Changes to a nanobody designed against a BolA-like protein

The starting design is a nanobody (VHH) modelled against a helix, a strand and an adjoining loop of the BolA-like protein from Nitrospirota.

Target: MKSSVVQIAFGFPYALFSRKMITAEAVTAFIRQVFPDAAVTVIDKTGTQDHLIVRVTSGGFLGKNLLDRHRMVYQALAAPMKDGRIHALEITAKTPEEVNT

Starting design: QLQLQESGPGLVKPSETLSLTCTVSGGVSPTSDYFWGWIRQPPGKGLEWIGHIFNGGVTFYNPSLENRVTISVDTSKNQFSLKLSSVTAADTAVYYCARYGGGDGSDIVDLVDYRGQGTLVTVSS

The two are predicted to dock like this:
């Protein structure tokens, strides 16, 4: 078990001691807050963990046109985009039916 | 009034990279809260979505082209660009830069609210 107590500096910006980046697990968590059923693939395009390809499969896209899907995924990731943890993002948004065809 | 203008070479050799620039004028920045991107029309065919960029940093590409497409923004020049690598004769088309306005249409090309006049790019040796 990894202790997160070193993060007791709640409100302490320890991010100032490391470059801004984000894990695949954190990206997936952001997506699943909006799309609880989502299958998420995260690819680190440049090896720097801030230029990402994110492929999202969710039933929540049913009946949504492509622009609406792109807005929904962008909104789910807006916080890490805004605080600089994600510098570049490529998104694919499909329903489960579209992936199996 | 918003205007979009394509520029770039009209002839590209096979296996090379097609490179186009769209200049945005009329007081709206390509980093504004819209989707900005590219569509194309091959000879004798319908319009095909290539991809778009949102908020200056989020890209969305047609899956059939995704490994070959790069779209980027130069905010200092009010421009965004297309690079399409490893072209073949199948990439010969009229290329349009576009802004997407949204709506209820199911086809992404029907969601375009502004586009340029188009520029023919021929892929030929």
């Amino acid at each position: 078990m990894k202790s997160s107590v070193v993060q007791i500096a709640f409100g302490f910006p320890y991010a100032l001691f490391s470059r801004k980046m984000i894990t695949a697990e954190a990206v997936t968590a952001f997506i699943r807050q909006v799309f609880p059923d989502a299958a998420v693939t995260v690819i680190d395009k440049t090896g720097t963990q801030d230029h990402l390809i994110v492929r999202v499969t969710s039933g929540g896209f049913l009946g949504k046109n492509l622009l609406d899907r792109h807005r929904m995924v962008y909104q789910a990731l807006a916080a890490p985009m805004k605080d600089g943890r994600i510098h570049a993002l490529e998104i694919t948004a499909k329903t489960p039916e579209e992936v199996n065809t | 009034q918003l205007q979009l203008q394509e520029s770039g070479p009209g002839l590209v050799k096979p296996s090379e990279t097609l490179s186009l620039t769209c200049t945005v004028s009329g007081g709206v920045s390509p980093t504004s809260d819209y989707f900005w991107g590219w569509i194309r029309q091959p000879p004798g065919k319908g319009l095909e979505w290539i991809g778009h960029i949102f908020n200056g940093g989020v890209t969305f590409y047609n899956p059939s082209l995704e490994n070959r497409v790069t779209i980027s923004v130069d905010t200092s020049k009010n421009q965004f660009s297309l690079k399409l690598s490893s072209v073949t004769a199948a990439d010969t088309a009229v290329y349009y830069c576009a802004r997407y306005g949204g709506g209820d249409g199911s086809d992404i090309v029907d969601l375009v609210d502004y586009r340029g006049q188009g520029t023919l790019v021929t892929v030929s040796s």

Numbering is sequential along each chain, not by an antibody scheme. The binder's CDR2 pairs backbone to backbone with the target strand at Leu89 and Ile91. Binder Phe35, Trp49, Phe54 and Phe60 cover the helix, where His52 and Asn55 hydrogen-bond to target His70 and Tyr74, respectively. CDR3 lies over target Asn65, Leu66 and Leu67. All structures and all gains or losses in binding are computed, not measured. Each step modifies the parent sequence, the best design so far.

The first step is G103S+G105E, replacing CDR3 glycines whose backbones hydrogen-bond to target Asn65. The variant is predicted to bind worse and is dropped. It cannot be placed reliably, perhaps because this pair of side chains disturbs the loop's shape.

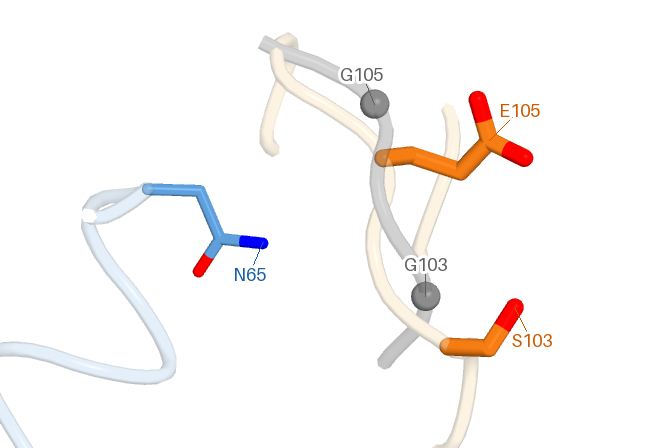
G103S+G105E near target Asn65, with old side chains in gray, new ones in orange and target residues in blue. Throughout, dashed lines are the polar contacts of just the one model drawn; only those that persist from model to model count as bonds in the text.

In F35L+Y61W, CDR1 Phe35 starts against target Leu67, His70 and Arg71, and CDR2 Tyr61 against target Glu90. The pair is predicted to diminish binding greatly, so the parent stays. No dependable pose emerges. Leucine may cover too little of the helix, or tryptophan may crowd the strand.

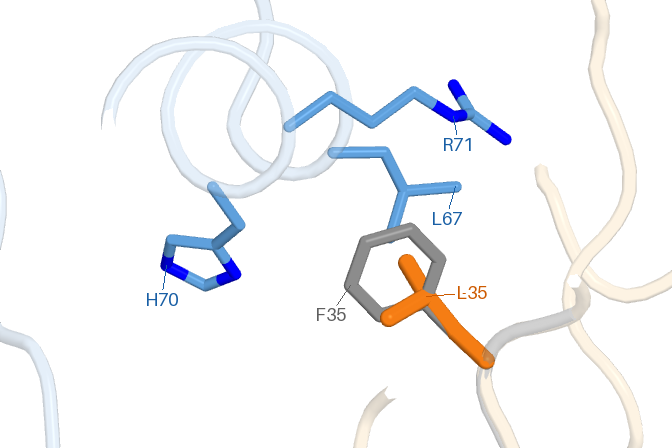
F35L laid onto the parent's pose, with target Leu67, His70 and Arg71.

F54P+G101Y changes a CDR2 ring resting on target Tyr74 and a CDR3 glycine with no steady contact. This design is predicted to bind far worse and is set aside. Its placement is uncertain, but proline restricts the backbone and could distort CDR2.

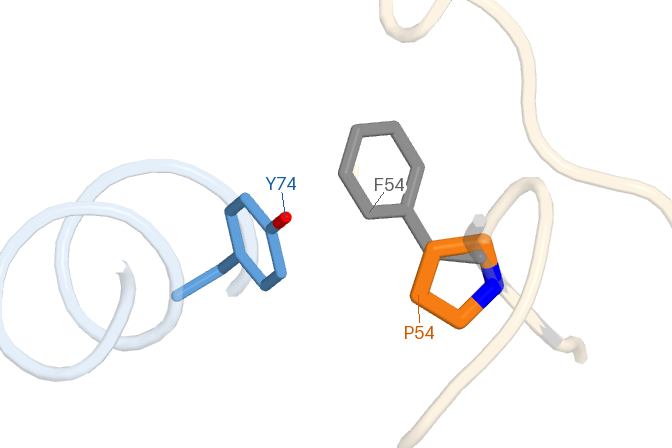
F54P laid onto the parent's pose, beside target Tyr74.

Next is T59V+Y61H. Binder Thr59 pairs with the backbone of target Leu89 and Ile91, with a further hydrogen bond to the Leu89 backbone, while Tyr61 touches target Glu90. The changes are predicted to diminish binding and are not kept. The pose is unresolved. Valine resembles threonine in shape but lacks its hydroxyl, a plausible cost, though the smaller ring at 61 may also matter.

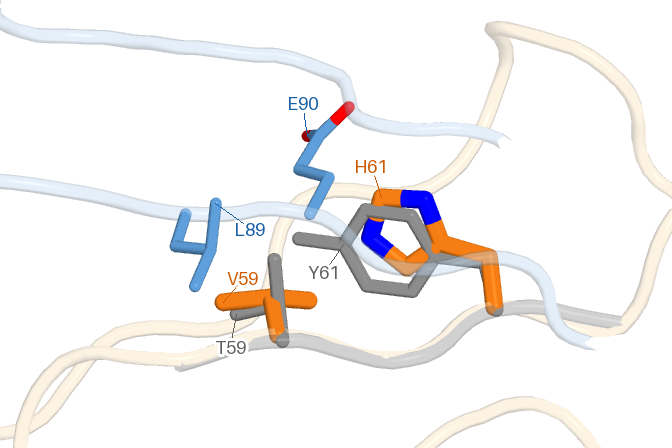
T59V+Y61H laid onto the parent's pose, with target Leu89 and Glu90.

G105N+S106M alters CDR3, where the Gly105 backbone bonds to target Asn65 and Ser106 has no lasting contact. The variant is predicted to bind far better and becomes the parent sequence. Asn105 keeps the backbone bond, and Met106 now lies along target Gly63, Lys64 and Asn65. Its long, flexible, nonpolar side chain probably buries loop surface that serine cannot reach.

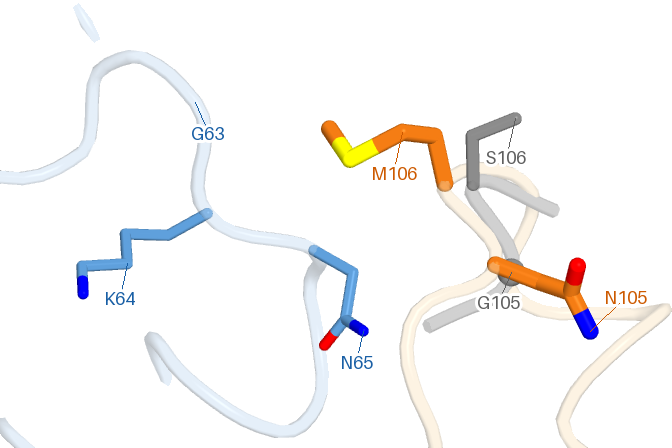
G105N+S106M with target Gly63, Lys64 and Asn65.

F54K+F60L replaces two CDR2 rings, Phe54 on target Tyr74 and Phe60 on target His70 and Ile91. Binding is predicted to be far worse, and the parent stands. With no trustworthy pose, the cause is open: lysine might be repelled by nearby target Arg71, or leucine might underfill the space between helix and strand.

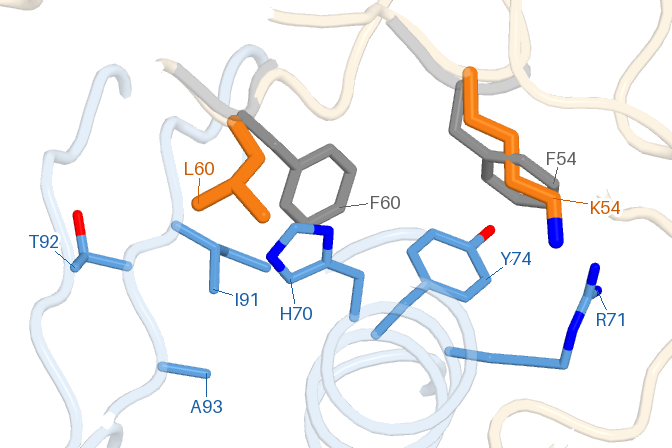
F54K+F60L laid onto the parent's pose, with target His70, Arg71, Tyr74 and Ile91.

F54I+F60L removes the same rings from the same contacts, with isoleucine at 54. It too is predicted to bind far worse and is discarded. The binder again has no clear placement, which suggests that charge alone does not explain the previous loss.

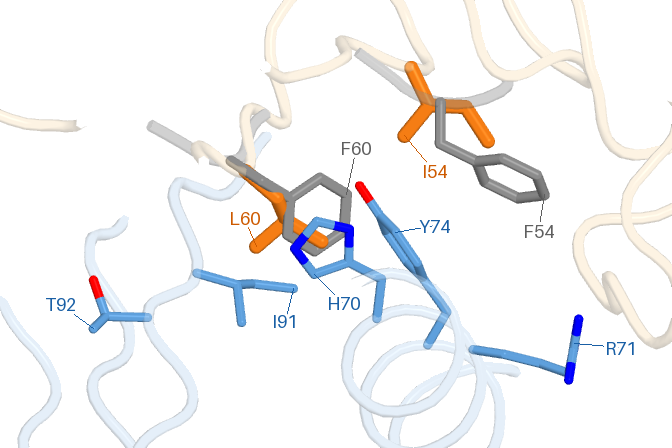
F54I+F60L among target His70, Arg71, Tyr74 and Ile91.

F54L+D104S changes the ring on target Tyr74 along with CDR3 Asp104, which only grazes target Asn65. The pair is predicted to boost binding and is carried forward. Leu54 still rests on Tyr74, Ser104 stays marginal, and binder Asp33 gains a salt bridge to target Arg71. Leucine may preserve nonpolar packing while letting that bridge form, but neither change is tested alone.

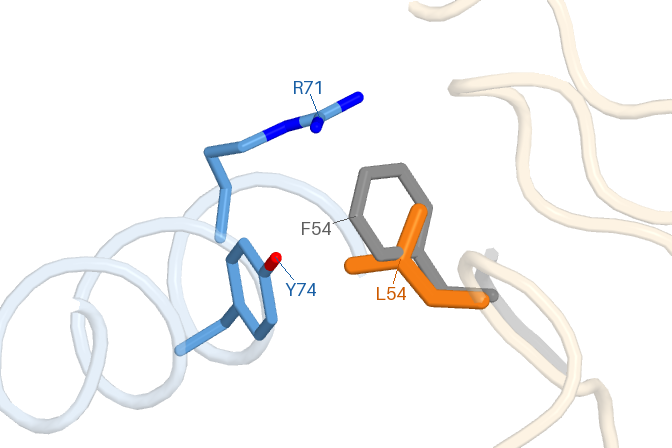
F54L beside target Arg71 and Tyr74.

In L54T+G102E, the outgoing leucine sits on target Tyr74 and the CDR3 glycine brushes target Leu67. This step is predicted to diminish binding sharply, leaving the parent in place. No reliable pose is found. Threonine may be too short and polar for the tyrosine ring, and glutamate would bring charge near a hydrophobic side chain.

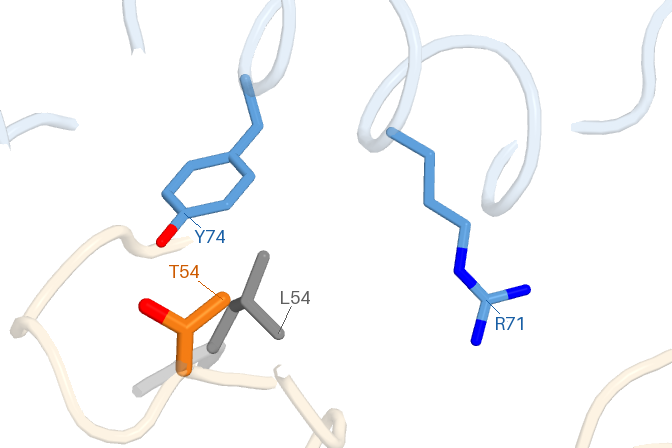
L54T beside target Arg71 and Tyr74.

M106S, on its own, returns serine to the position covering target Gly63, Lys64 and Asn65. The variant is predicted to bind far worse, so methionine stays. Ser106 only skims Asn65. This isolates the value of Met106 and suggests that it drives much of the gain from G105N+S106M.

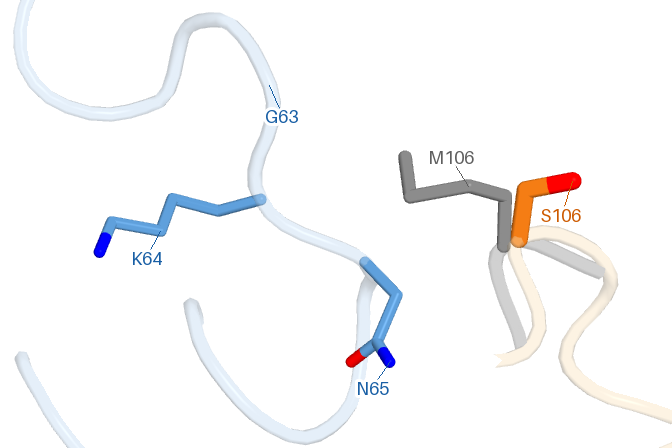
M106S with target Gly63, Lys64 and Asn65.

N105Y+L111Q changes CDR3 Asn105, backbone-bonded to target Asn65, and Leu111, which lies against target Asn65 and Leu67. Predicted binding falls steeply, and both changes are dropped. Tyr105 retains the bond, while Gln111 keeps Leu67 but loses Asn65. A polar amide probably covers this patch less well than leucine.

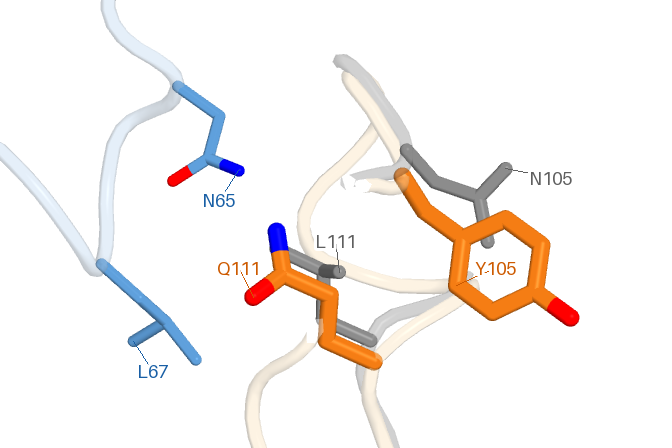
N105Y+L111Q with target Asn65 and Leu67.

G57T adds a side chain to a CDR2 glycine whose backbone pairs with target Leu89. The change is predicted to boost binding and joins the parent sequence. Thr57 makes the same bond, so the contacts do not explain the gain. One possibility is that the β-branched threonine favors the extended backbone needed for strand pairing.

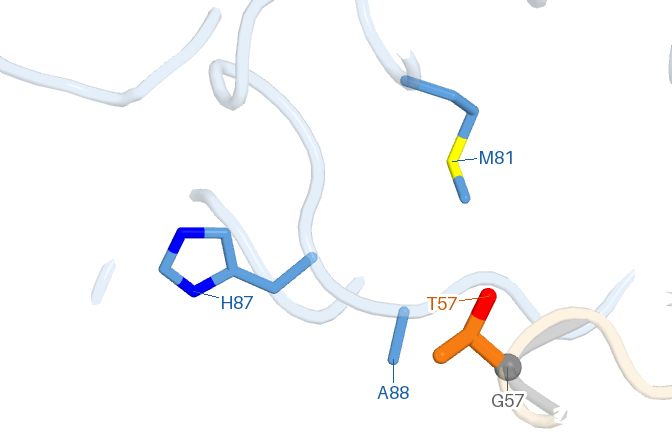
G57T near target Met81, His87 and Ala88.

Y61Q+G103R replaces the ring on target Glu90 and a glycine whose backbone bonds to target Asn65. The design is predicted to bind far worse and is not retained. Its pose is unsettled. Losing the flat ring, crowding CDR3 with arginine, or both could be responsible.

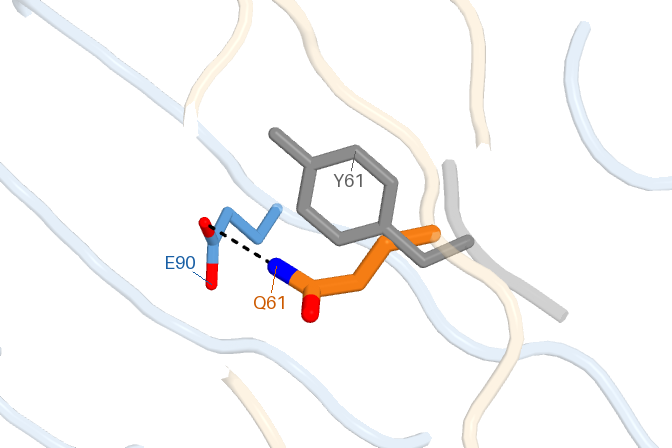
Y61Q beside target Glu90.

N105G+L111Q revisits binder Asn105, bonded to target Asn65, and Leu111, on target Asn65 and Leu67. It is predicted to bind worse, and the parent is unchanged. Gly105 keeps the backbone bond, and Gln111 again touches only Leu67. The repeated loss casts suspicion on L111Q without isolating it.

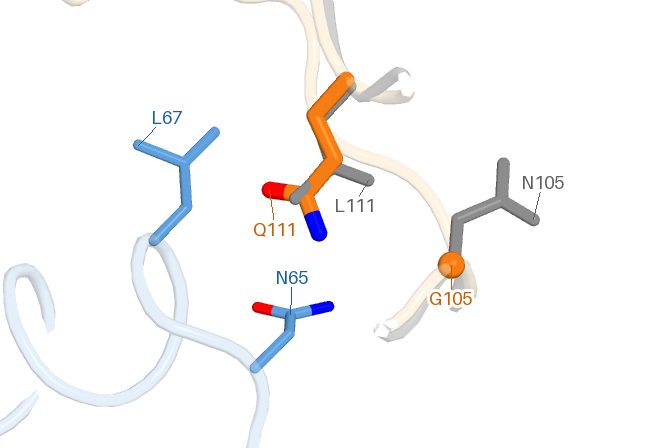
N105G+L111Q with target Asn65 and Leu67.

F35Y+G102F adds a hydroxyl to the ring on target Leu67, His70 and Arg71, and enlarges a glycine that scarcely reaches Leu67. Together they are predicted to diminish binding greatly, so neither is kept. The complex is poorly defined. Burying a hydroxyl may be costly, or there may be no room for a ring at 102.

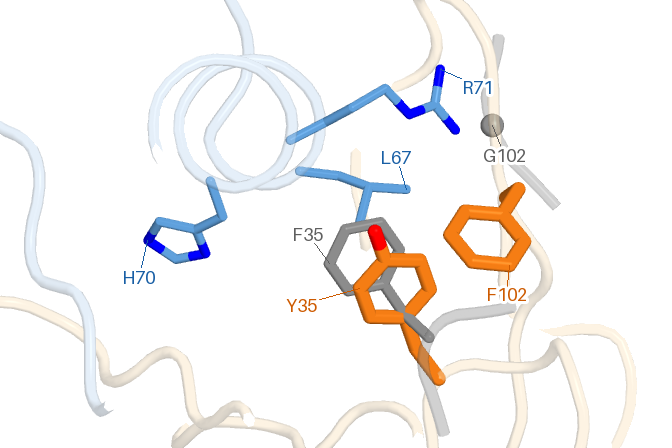
F35Y+G102F with target Leu67, His70 and Arg71.

In V58F+F60N, binder Val58 starts against target Tyr74, Leu89 and Ile91, and Phe60 against target His70 and Ile91. The variant is predicted to bind far worse and is rejected. No convincing pose results. Phenylalanine could overfill the valine's site, while asparagine removes nonpolar surface next to it.

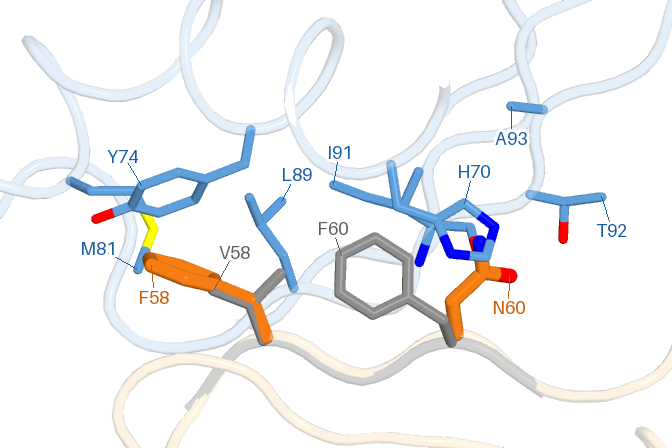
V58F+F60N laid onto the parent's pose, with target His70, Tyr74, Met81, Leu89 and Ile91.

L54I+F60L changes the leucine on target Tyr74 and the ring on target His70 and Ile91. The pair is predicted to diminish binding strongly, and the parent holds. Leu60 keeps the ring's partners, but Ile54 shifts from Tyr74 to His70, which binder Trp49 no longer touches. Binder His52 and Thr57 pick up target Leu67 and Ala88, respectively. The interface appears to rearrange into a poorer fit despite these new contacts.

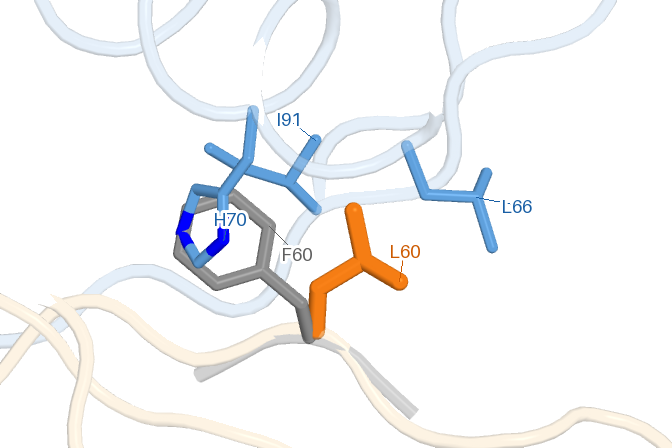
F60L with target Leu66, His70 and Ile91.

The best design overall carries F54L+G57T+D104S+G105N+S106M. It is predicted to bind far better than the start, with a confidently modelled interface.

Final design: QLQLQESGPGLVKPSETLSLTCTVSGGVSPTSDYFWGWIRQPPGKGLEWIGHILNGTVTFYNPSLENRVTISVDTSKNQFSLKLSSVTAADTAVYYCARYGGGSNMDIVDLVDYRGQGTLVTVSS

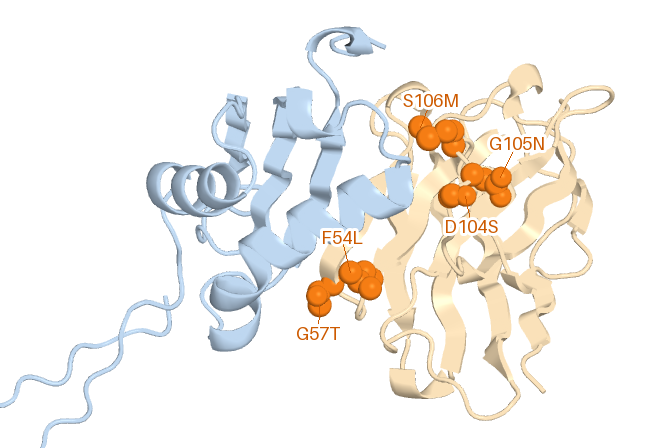
The final complex, with the target pale blue, the binder pale orange and side chains that differ from the start as orange spheres.

Against this target, the predictions favor a binder that pairs with the strand, covers the helix and reaches the adjoining loop. At the strand, they favor binder Thr57 and Thr59 for backbone pairing, compact nonpolar Val58 and aromatic Phe60 against target Ile91, and Tyr61 on target Glu90. Over the helix, they favor the binder's Phe35 and Trp49 rings, hydrogen bonds from His52 and Asn55, Leu54 on target Tyr74, and Tyr100 and Leu111 on target Leu67. At the loop, they favor backbone bonds from binder positions 103 and 105 to target Asn65, and the long nonpolar side chain of Met106.

Only Met106 and Thr57 are supported by single changes, and shortening 106 to serine is the clearest thing to avoid. Paired changes also argue, less directly, against replacing the binder's rings at 35, 60 and 61, putting polar residues at 54 or 111, or enlarging Val58 and the glycines at 101 to 103.